# Side-chain recognition of ribosomal protein uL18 by a minibinder

The target was large ribosomal subunit protein uL18.

Target sequence: MITKVDRNAVRKKRHARIRKKIFGTTERPRLSVFRSNKHIYAQIIDDTKSATIVSASTLDKEFGLDSTNNIEAAKKVGELVAKRALEKGIKQVVFDRGGYLYHGRVKALADAAREAGLEF

Starting binder sequence: GYLRRRVIERIDILIEVARLYRDNPDDEDILQLFKDEAEILMDAIDEYGGEYYIYELEVIDEWKRFPDAEHVDFLIEILEELKERLQ

This is the structural model for those sequences.
């Protein structure tokens, strides 16, 4: 009954299943997007430092809209994350659309981030 | 069965630890506990049926690797959705 689980083998198998991510640097960090059924989350990550630099979500107090899962919500999250990045001196990112198609909420978020001043 | 119940149990534990991390973002012991429990949950999901929960594994892995106490409530939302599906 006692079967020793090889955690390295389990974790290696897990990493092979997980989507390959675009790598963000300090100079061009990674803008990443996740969605739940109700919410949208964006983060800007320096992969060389294993650090989230800024983030924004529909759960933010500054979000300010009644709906959290539509195009308008995605635009607001994109605007918020971009403003926060610019306040920290980050102008250039690499966009990681996270296995989503580039349309709808994901596109709206990216377009709003661009309009707010991020370059990608 | 046993593996499903273990995943649900570990979801509940990670949610509580995530709330501790949210409320104590500068506590390095709580951060390490959060990372440890994220890994334990991912291991449990892998044993149960990792190929069916790739998105959830990706989200949990992201928070383990790039913690974000300010918005960890998003992770909690994902975990609650997963728990509901496992019923």
């Amino acid at each position: 009954m006692i079967t020793k689980v090889d955690r390295n083998a389990v974790r290696k198998k897990r990493h092979a299943r997980i989507r390959k991510k675009i790598f963000g640097t300090t100079e061009r960090p990674r803008l990443s997007v996740f969605r739940s059924n109700k919410h949208i989350y964006a983060q800007i990550i320096d992969d060389t430092k294993s650090a989230t630099i800024v983030s924004a979500s529909t759960l933010d107090k500054e979000f300010g809209l009644d709906s959290t899962n539509n195009i308008e919500a995605a635009k607001k999250v994109g605007e918020l994350v971009a403003k926060r990045a610019l306040e920290k001196g980050i102008k250039q990112v690499v966009f990681d659309r996270g296995g989503y198609l580039y349309h709808g909420r994901v596109k709206a978020l990216a377009d709003a981030a661009r309009e707010a001043g991020l370059e990608f | 069965g046993y593996l499903r119940r273990r995943v649900i149990e570990r979801i509940d534990i990670l949610i509580e630890v995530a709330r501790l991390y949210r409320d104590n973002p500068d506590d390095e012991d709580i951060l390490q506990l959060f990372k440890d429990e994220a890994e334990i949950l991912m291991d449990a999901i892998d044993e149960y049926g990792g190929e069916y929960y790739i998105y959830e594994l990706e989200v949990i892995d992201e928070w383990k690797r790039f913690p974000d106490a300010e918005h960890v409530d998003f992770l909690i939302e994902i975990l609650e959705e997963l728990k509901e599906r496992l019923q």

Every complex described here was modelled, and every binding outcome is a prediction rather than a measurement.

## 1. p.Glu47Ile

The binder mutation p.Glu47Ile was predicted to be affinity-neutral. Glu47, in helix 2, had only grazed target Val5, whereas isoleucine packed against it. This small hydrophobic contact apparently added little, and the starting design remained the current lead.

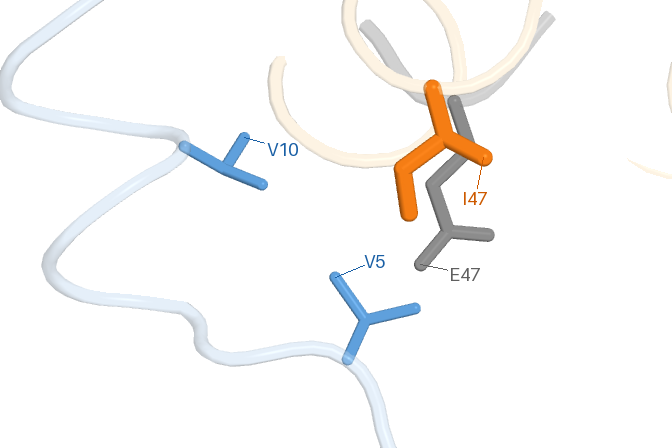
p.Glu47Ile with target Val5 and Val10, showing the old side chain in gray, the new in orange and target residues in blue. Only one of the repeated predictions is pictured each time, with dashes for its possible hydrogen bonds; the description keeps to bonds found in a majority of the models.

## 2. p.Glu58Trp

The p.Glu58Trp candidate was expected to bind less well and was dropped. In helix 3, Glu58 had paired with target Arg19 and rested against Ile18, Lys21 and Phe34. Tryptophan exchanged the basic partners for target Gly98 and Tyr100, while binder Glu39, Met42 and Asp43 lost target Arg14. The bulky ring may have shifted the binder.

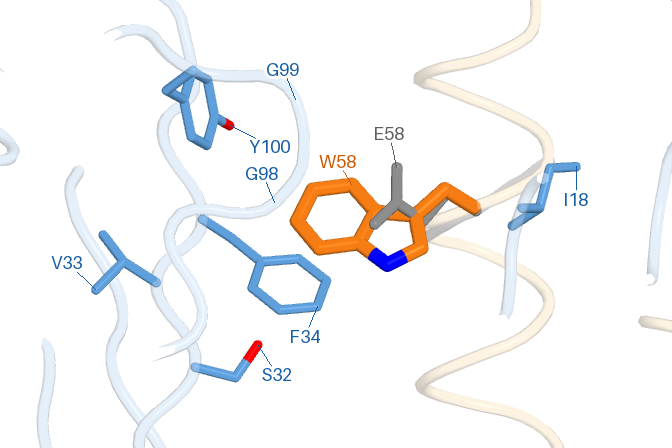
p.Glu58Trp with target Ile18, Phe34, Gly98 and Tyr100.

## 3. p.Trp63Tyr

The predicted affinity conferred by p.Trp63Tyr roughly equalled that of the current lead, which was retained. Both rings at this helix 3 position packed against target Tyr41, suggesting that the larger indole was dispensable.

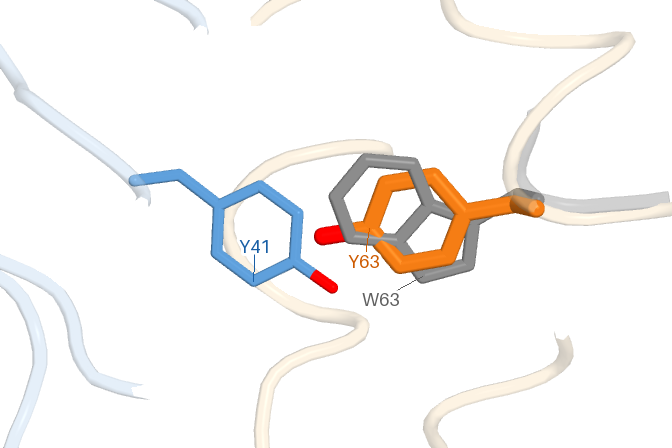
p.Trp63Tyr with target Tyr41.

## 4. p.Glu62Lys

The mutation p.Glu62Lys was classed as affinity-reducing in the prediction and discarded. Glu62, in helix 3, had formed salt bridges with target Lys21 and Arg30. Lysine hydrogen-bonded to target Ser32 and Gln43 but placed a positive charge beside Arg30, and the repulsion probably outweighed those bonds.

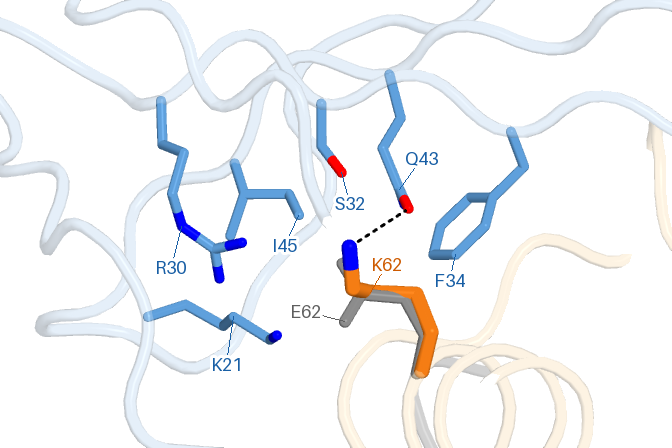
p.Glu62Lys with target Lys21, Arg30, Ser32 and Gln43.

## 5. p.Pro67Asp

With p.Pro67Asp, modelled binding was much weaker, and the proline was kept. This loop residue had merely brushed target Thr52, and aspartate made no lasting contact. Binder Ile54 also left target Arg17. These changes hardly explained so large a loss, but proline restricts the backbone and may have held the loop in shape.

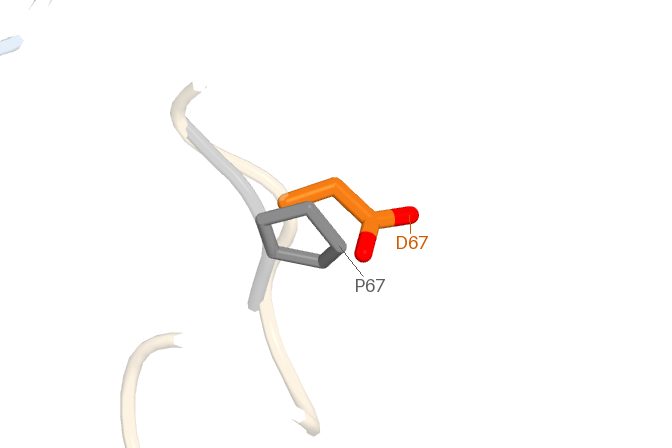
p.Pro67Asp, with no target residue near enough to draw.

## 6. p.Met42Asp

The computed affinity of p.Met42Asp trailed that of the current lead, and it was set aside. Met42, in helix 2, had lain against target Arg14. Aspartate instead hydrogen-bonded to target His15, and binder Glu39 and Asp43 lost their salt bridges to Arg14. Methionine may have positioned the arginine for these acidic partners.

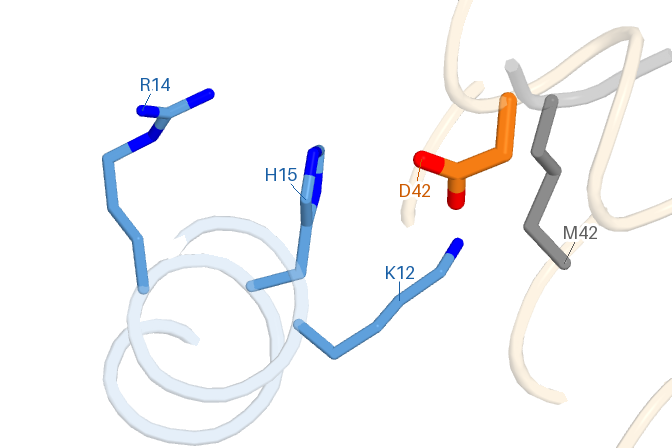
p.Met42Asp with target Lys12, Arg14 and His15.

## 7. p.Met42Asp and p.Tyr55Trp

Together, p.Met42Asp and p.Tyr55Trp were predicted to reduce affinity, and neither was kept. Asp42 engaged target Arg11 and His15, but binder Glu39 and Asp43 again lost Arg14. In helix 3, Trp55 preserved the tyrosine's contacts with target Tyr100 while giving up Phe34 and a hydrogen bond to the Arg35 backbone. Since p.Met42Asp was unfavorable alone, the effect of tryptophan remained uncertain.

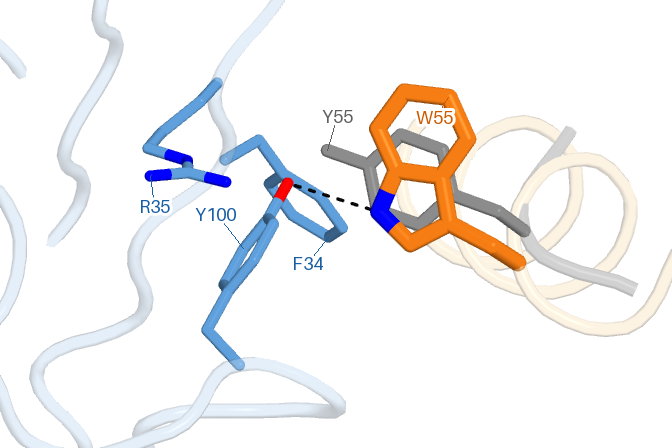
p.Tyr55Trp with target Phe34, Arg35 and Tyr100.

## 8. p.Leu57Tyr and p.Glu58Gln

The candidate combining p.Leu57Tyr and p.Glu58Gln in helix 3 was expected to bind more weakly and was dropped. Leu57 had packed on target Arg14, whereas tyrosine turned to His15 and Ile18. Gln58 lost the salt bridge to target Arg19 and only skimmed Ile18 and Lys21. Binder Glu39, Met42 and Asp43 also released Arg14, a plausible cost that could not be assigned to either mutation alone.

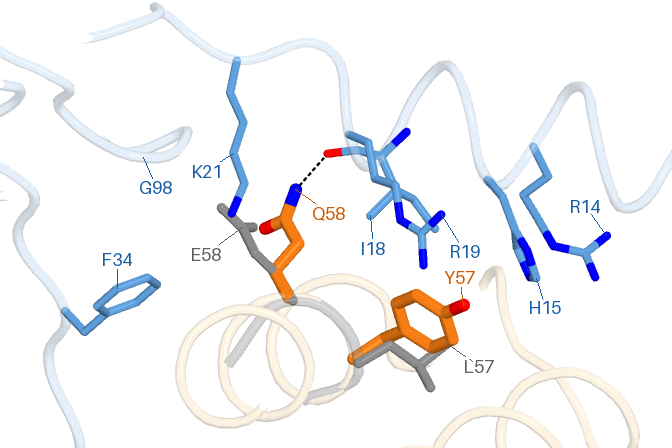
p.Leu57Tyr and p.Glu58Gln with target Arg14, His15, Ile18, Arg19 and Lys21.

## 9. p.Asp61His

The modelled affinity conferred by p.Asp61His about matched that of the current lead, which stood. Aspartate and histidine both rested against target Ile18 from helix 3, so a negative charge seemed unnecessary here.

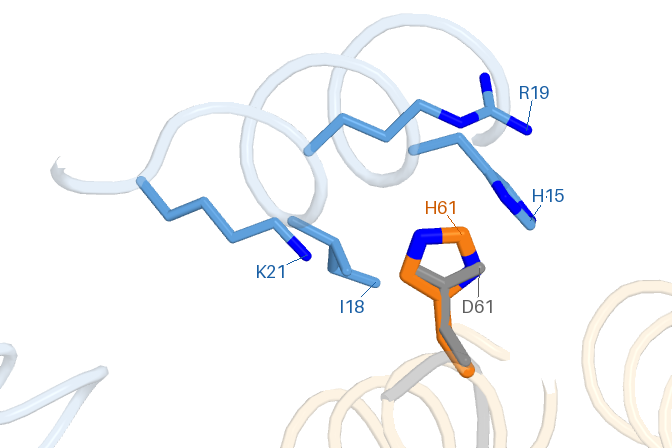
p.Asp61His with target His15, Ile18, Arg19 and Lys21.

## 10. p.Phe74Tyr

The mutation p.Phe74Tyr was predicted to be strongly affinity-reducing and was rejected. Phe74, in helix 4, had nestled among target Phe34, Arg35, Ser36, His39, Ile40 and Tyr41. The tyrosine candidate could not be placed reliably on the target, so its contacts were uncertain. This snug site may have lacked room or a partner for the hydroxyl.

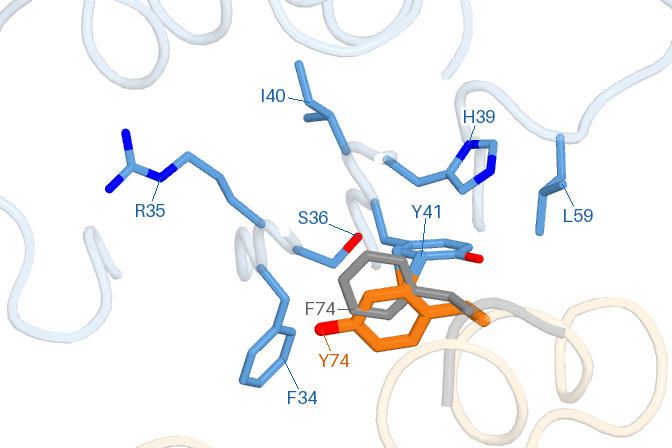
p.Phe74Tyr with target Phe34, Arg35, Ser36, His39, Ile40 and Tyr41.

## 11. p.Arg4Met and p.Asp29Asn

The candidate carrying p.Arg4Met and p.Asp29Asn was expected to bind better and became the current lead. Neither position, in helices 1 and 2 respectively, held a stable target contact before or after, and binder Asp68 lost its packing on target Tyr41. The contacts did not explain the gain, nor could either mutation be credited separately.

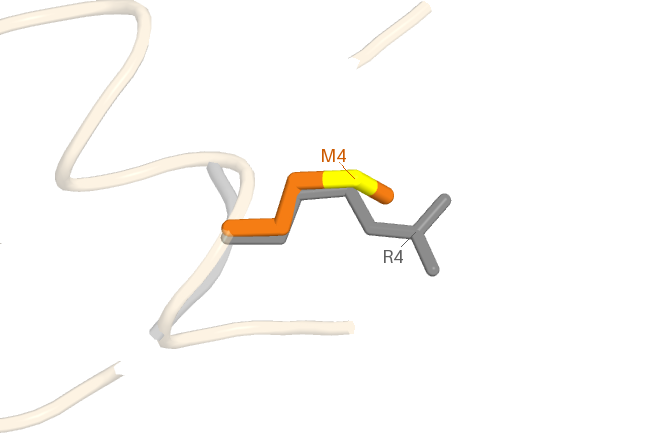
p.Arg4Met, with no target residue within drawing range.

## 12. p.Val59Arg

The predicted affinity of p.Val59Arg fell far below that of the current lead, and valine was retained. Both side chains reached target Phe34 from helix 3, but arginine brought a positive charge near target Lys21. Binder Tyr55 also lost its packing on target Phe34 and Tyr100. Repulsion and crowding probably disturbed this aromatic patch.

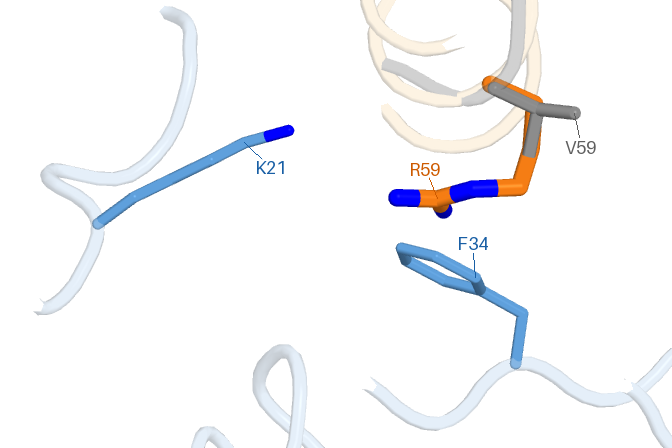
p.Val59Arg with target Lys21 and Phe34.

## 13. p.Ile54Leu

The mutation p.Ile54Leu was affinity-neutral in the model and was not adopted. Either isomer packed against target Arg17 from helix 3, suggesting that the branching of the hydrophobic side chain mattered little.

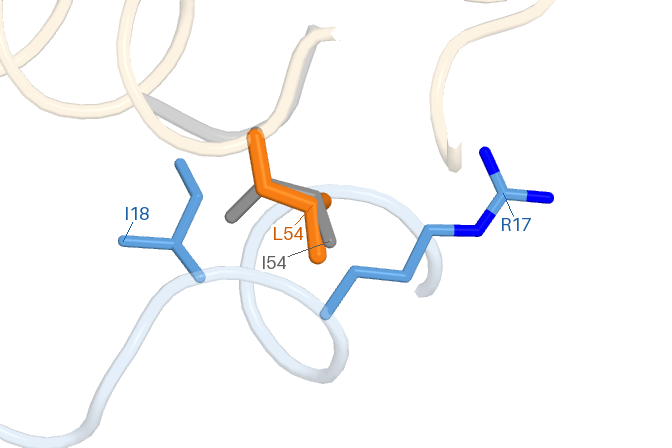
p.Ile54Leu with target Arg17 and Ile18.

## 14. p.Arg10Gln

The p.Arg10Gln candidate was expected to bind about as well as the current lead and did not replace it. Neither residue at this helix 1 position engaged the target persistently, consistent with the indifference to its charge.

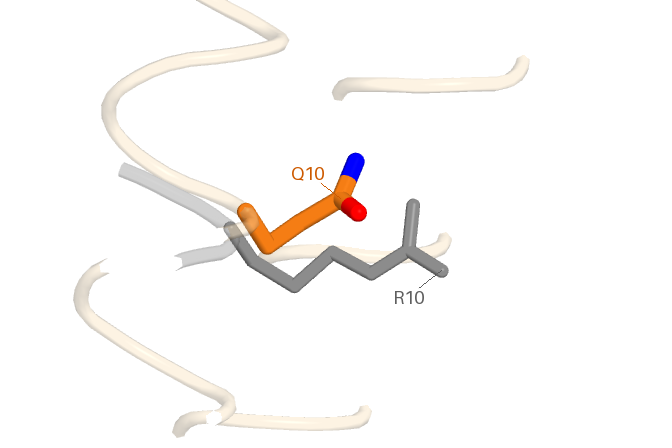
p.Arg10Gln, with no target residue close enough to show.

## 15. p.Glu62Gln

The predicted affinity conferred by p.Glu62Gln exceeded that of the current lead, and the mutation was carried forward. Glutamine gave up the salt bridges to target Lys21 and Arg30, but hydrogen-bonded to Ser32 and Gln43 and packed on Phe34 and Ile45. The backbones of binder Phe66 and Pro67 gained hydrogen bonds to target Gln43 and Thr52, respectively. Lysine had also reached Ser32 and Gln43, so the amide's advantage probably lay in doing so without repelling Arg30.

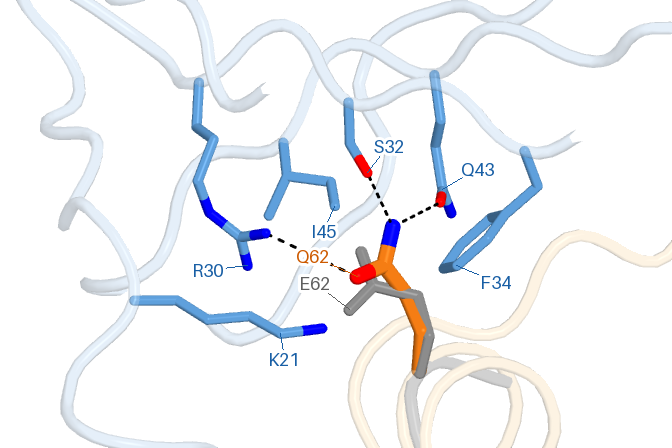
p.Glu62Gln with target Lys21, Arg30, Ser32, Phe34, Gln43 and Ile45.

## 16. p.Asp43Lys and p.Asp61Asn

The pair p.Asp43Lys and p.Asp61Asn was computed to be affinity-reducing and was discarded. Asp43, in helix 2, had formed salt bridges with target Arg11 and Arg14, and Asp61 had touched target Ile18. Neither replacement maintained a contact, and binder Glu39 and Met42 lost Arg14. Charge reversal facing the arginines was a plausible cause, although it was not tested alone.

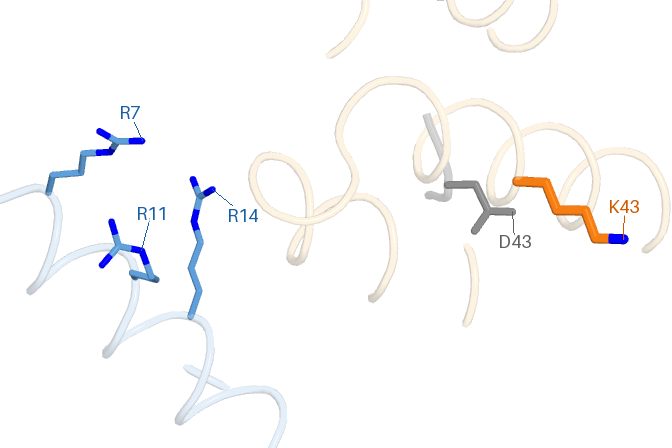
p.Asp43Lys with target Arg7, Arg11 and Arg14.

## 17. p.Arg65Glu

With p.Arg65Glu, expected binding was about the same, and the current lead stayed. Arg65, in helix 3, had sat near the like charge of target Arg19, whereas glutamate just grazed target Ser50. Binder Asp61 gained a salt bridge to target Lys21. The improved charge match brought no clear benefit, perhaps because water already screened the repulsion.

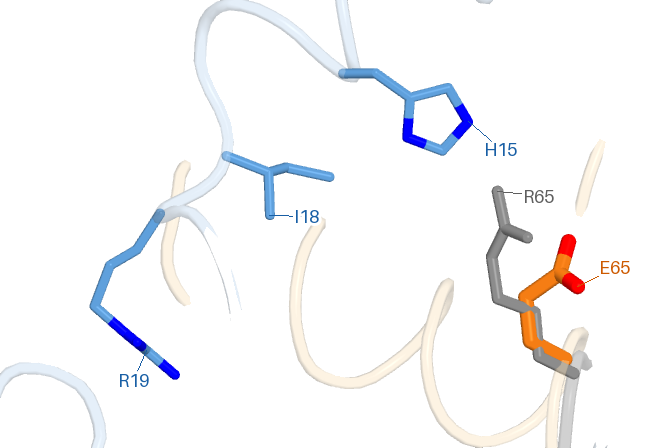
p.Arg65Glu with target His15, Ile18 and Arg19.

## 18. p.Leu57Glu

The computed affinity of p.Leu57Glu lagged far behind that of the current lead, and leucine was kept. Glutamate abandoned target Arg14, paired with Arg17, packed on Ile18 and made a backbone hydrogen bond with Lys21. The binder shifted, and its Tyr55 lost packing on target Phe34 and hydrogen bonds to Arg35 and Tyr100. The new salt bridge seemingly came at the expense of a better overall fit.

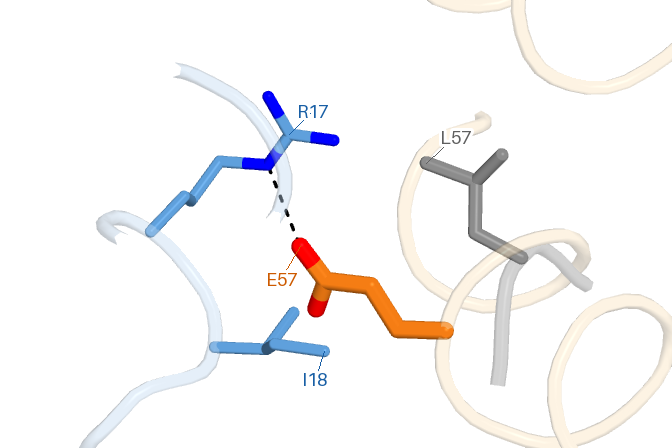
p.Leu57Glu with target Arg17 and Ile18, the old binder overlaid on the new pose.

## 19. p.Trp63Phe

The mutation p.Trp63Phe was predicted to be affinity-enhancing and was adopted. Phenylalanine packed on target Tyr41, just as tryptophan and tyrosine had, so the contacts did not explain the gain. A ring without a polar group may have suited the site better, although tyrosine had been tested on an earlier lead.

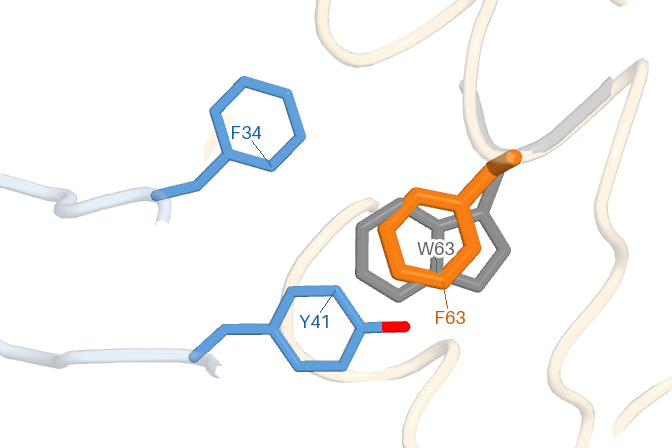
p.Trp63Phe with target Phe34 and Tyr41.

## The resulting design and the target's preferences

The best design combined p.Arg4Met, p.Asp29Asn, p.Glu62Gln and p.Trp63Phe. It was predicted to bind far better than the starting design, with a confidently modelled interface.

Final binder sequence: GYLMRRVIERIDILIEVARLYRDNPDDENILQLFKDEAEILMDAIDEYGGEYYIYELEVIDQFKRFPDAEHVDFLIEILEELKERLQ

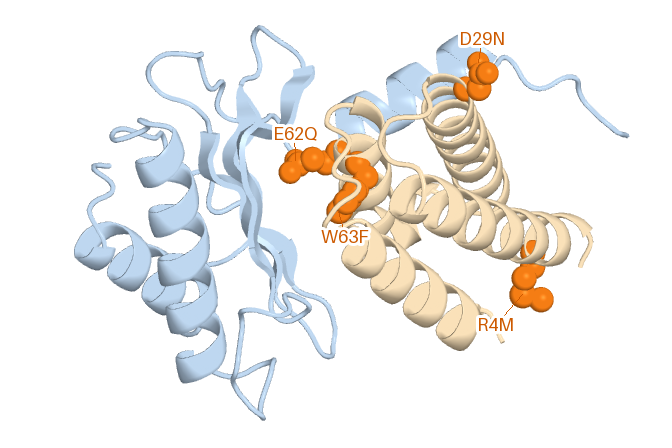
The final complex, with the target in pale blue, the binder in pale orange and side chains differing from the start as orange spheres.

Along the target's arginine-rich helix, the predictions favored acidic binder residues at positions 39, 43 and 46, facing target Arg11 and Arg14. They also favored nonpolar Met42 and Leu57 packed against Arg14. Acids at those packing positions fared poorly despite the positive surroundings, and loss of Arg14 contacts recurred among weaker candidates.

On the target's strands, the predictions favored binder Phe74 in its close-fitting site, Tyr55 and compact Val59 against target Phe34, and Phe63 against target Tyr41. Position 62 did best with a neutral amide, which in the final model hydrogen-bonded to target Lys21, Arg30, Ser32 and Gln43. The binder loop, attached through Phe66, Asp68 and His71, did better with proline than aspartate at position 67.

The models argued against positive charge at binder positions 59 and 62, and probably 43, against tryptophan at 58, and against a hydroxyl on the ring at 74. Positions 10, 47, 54, 61 and 65 tolerated the single mutations tried. Overall, the predictions favored preserving the packing around target Arg14 and Phe34 over adding salt bridges to this basic surface.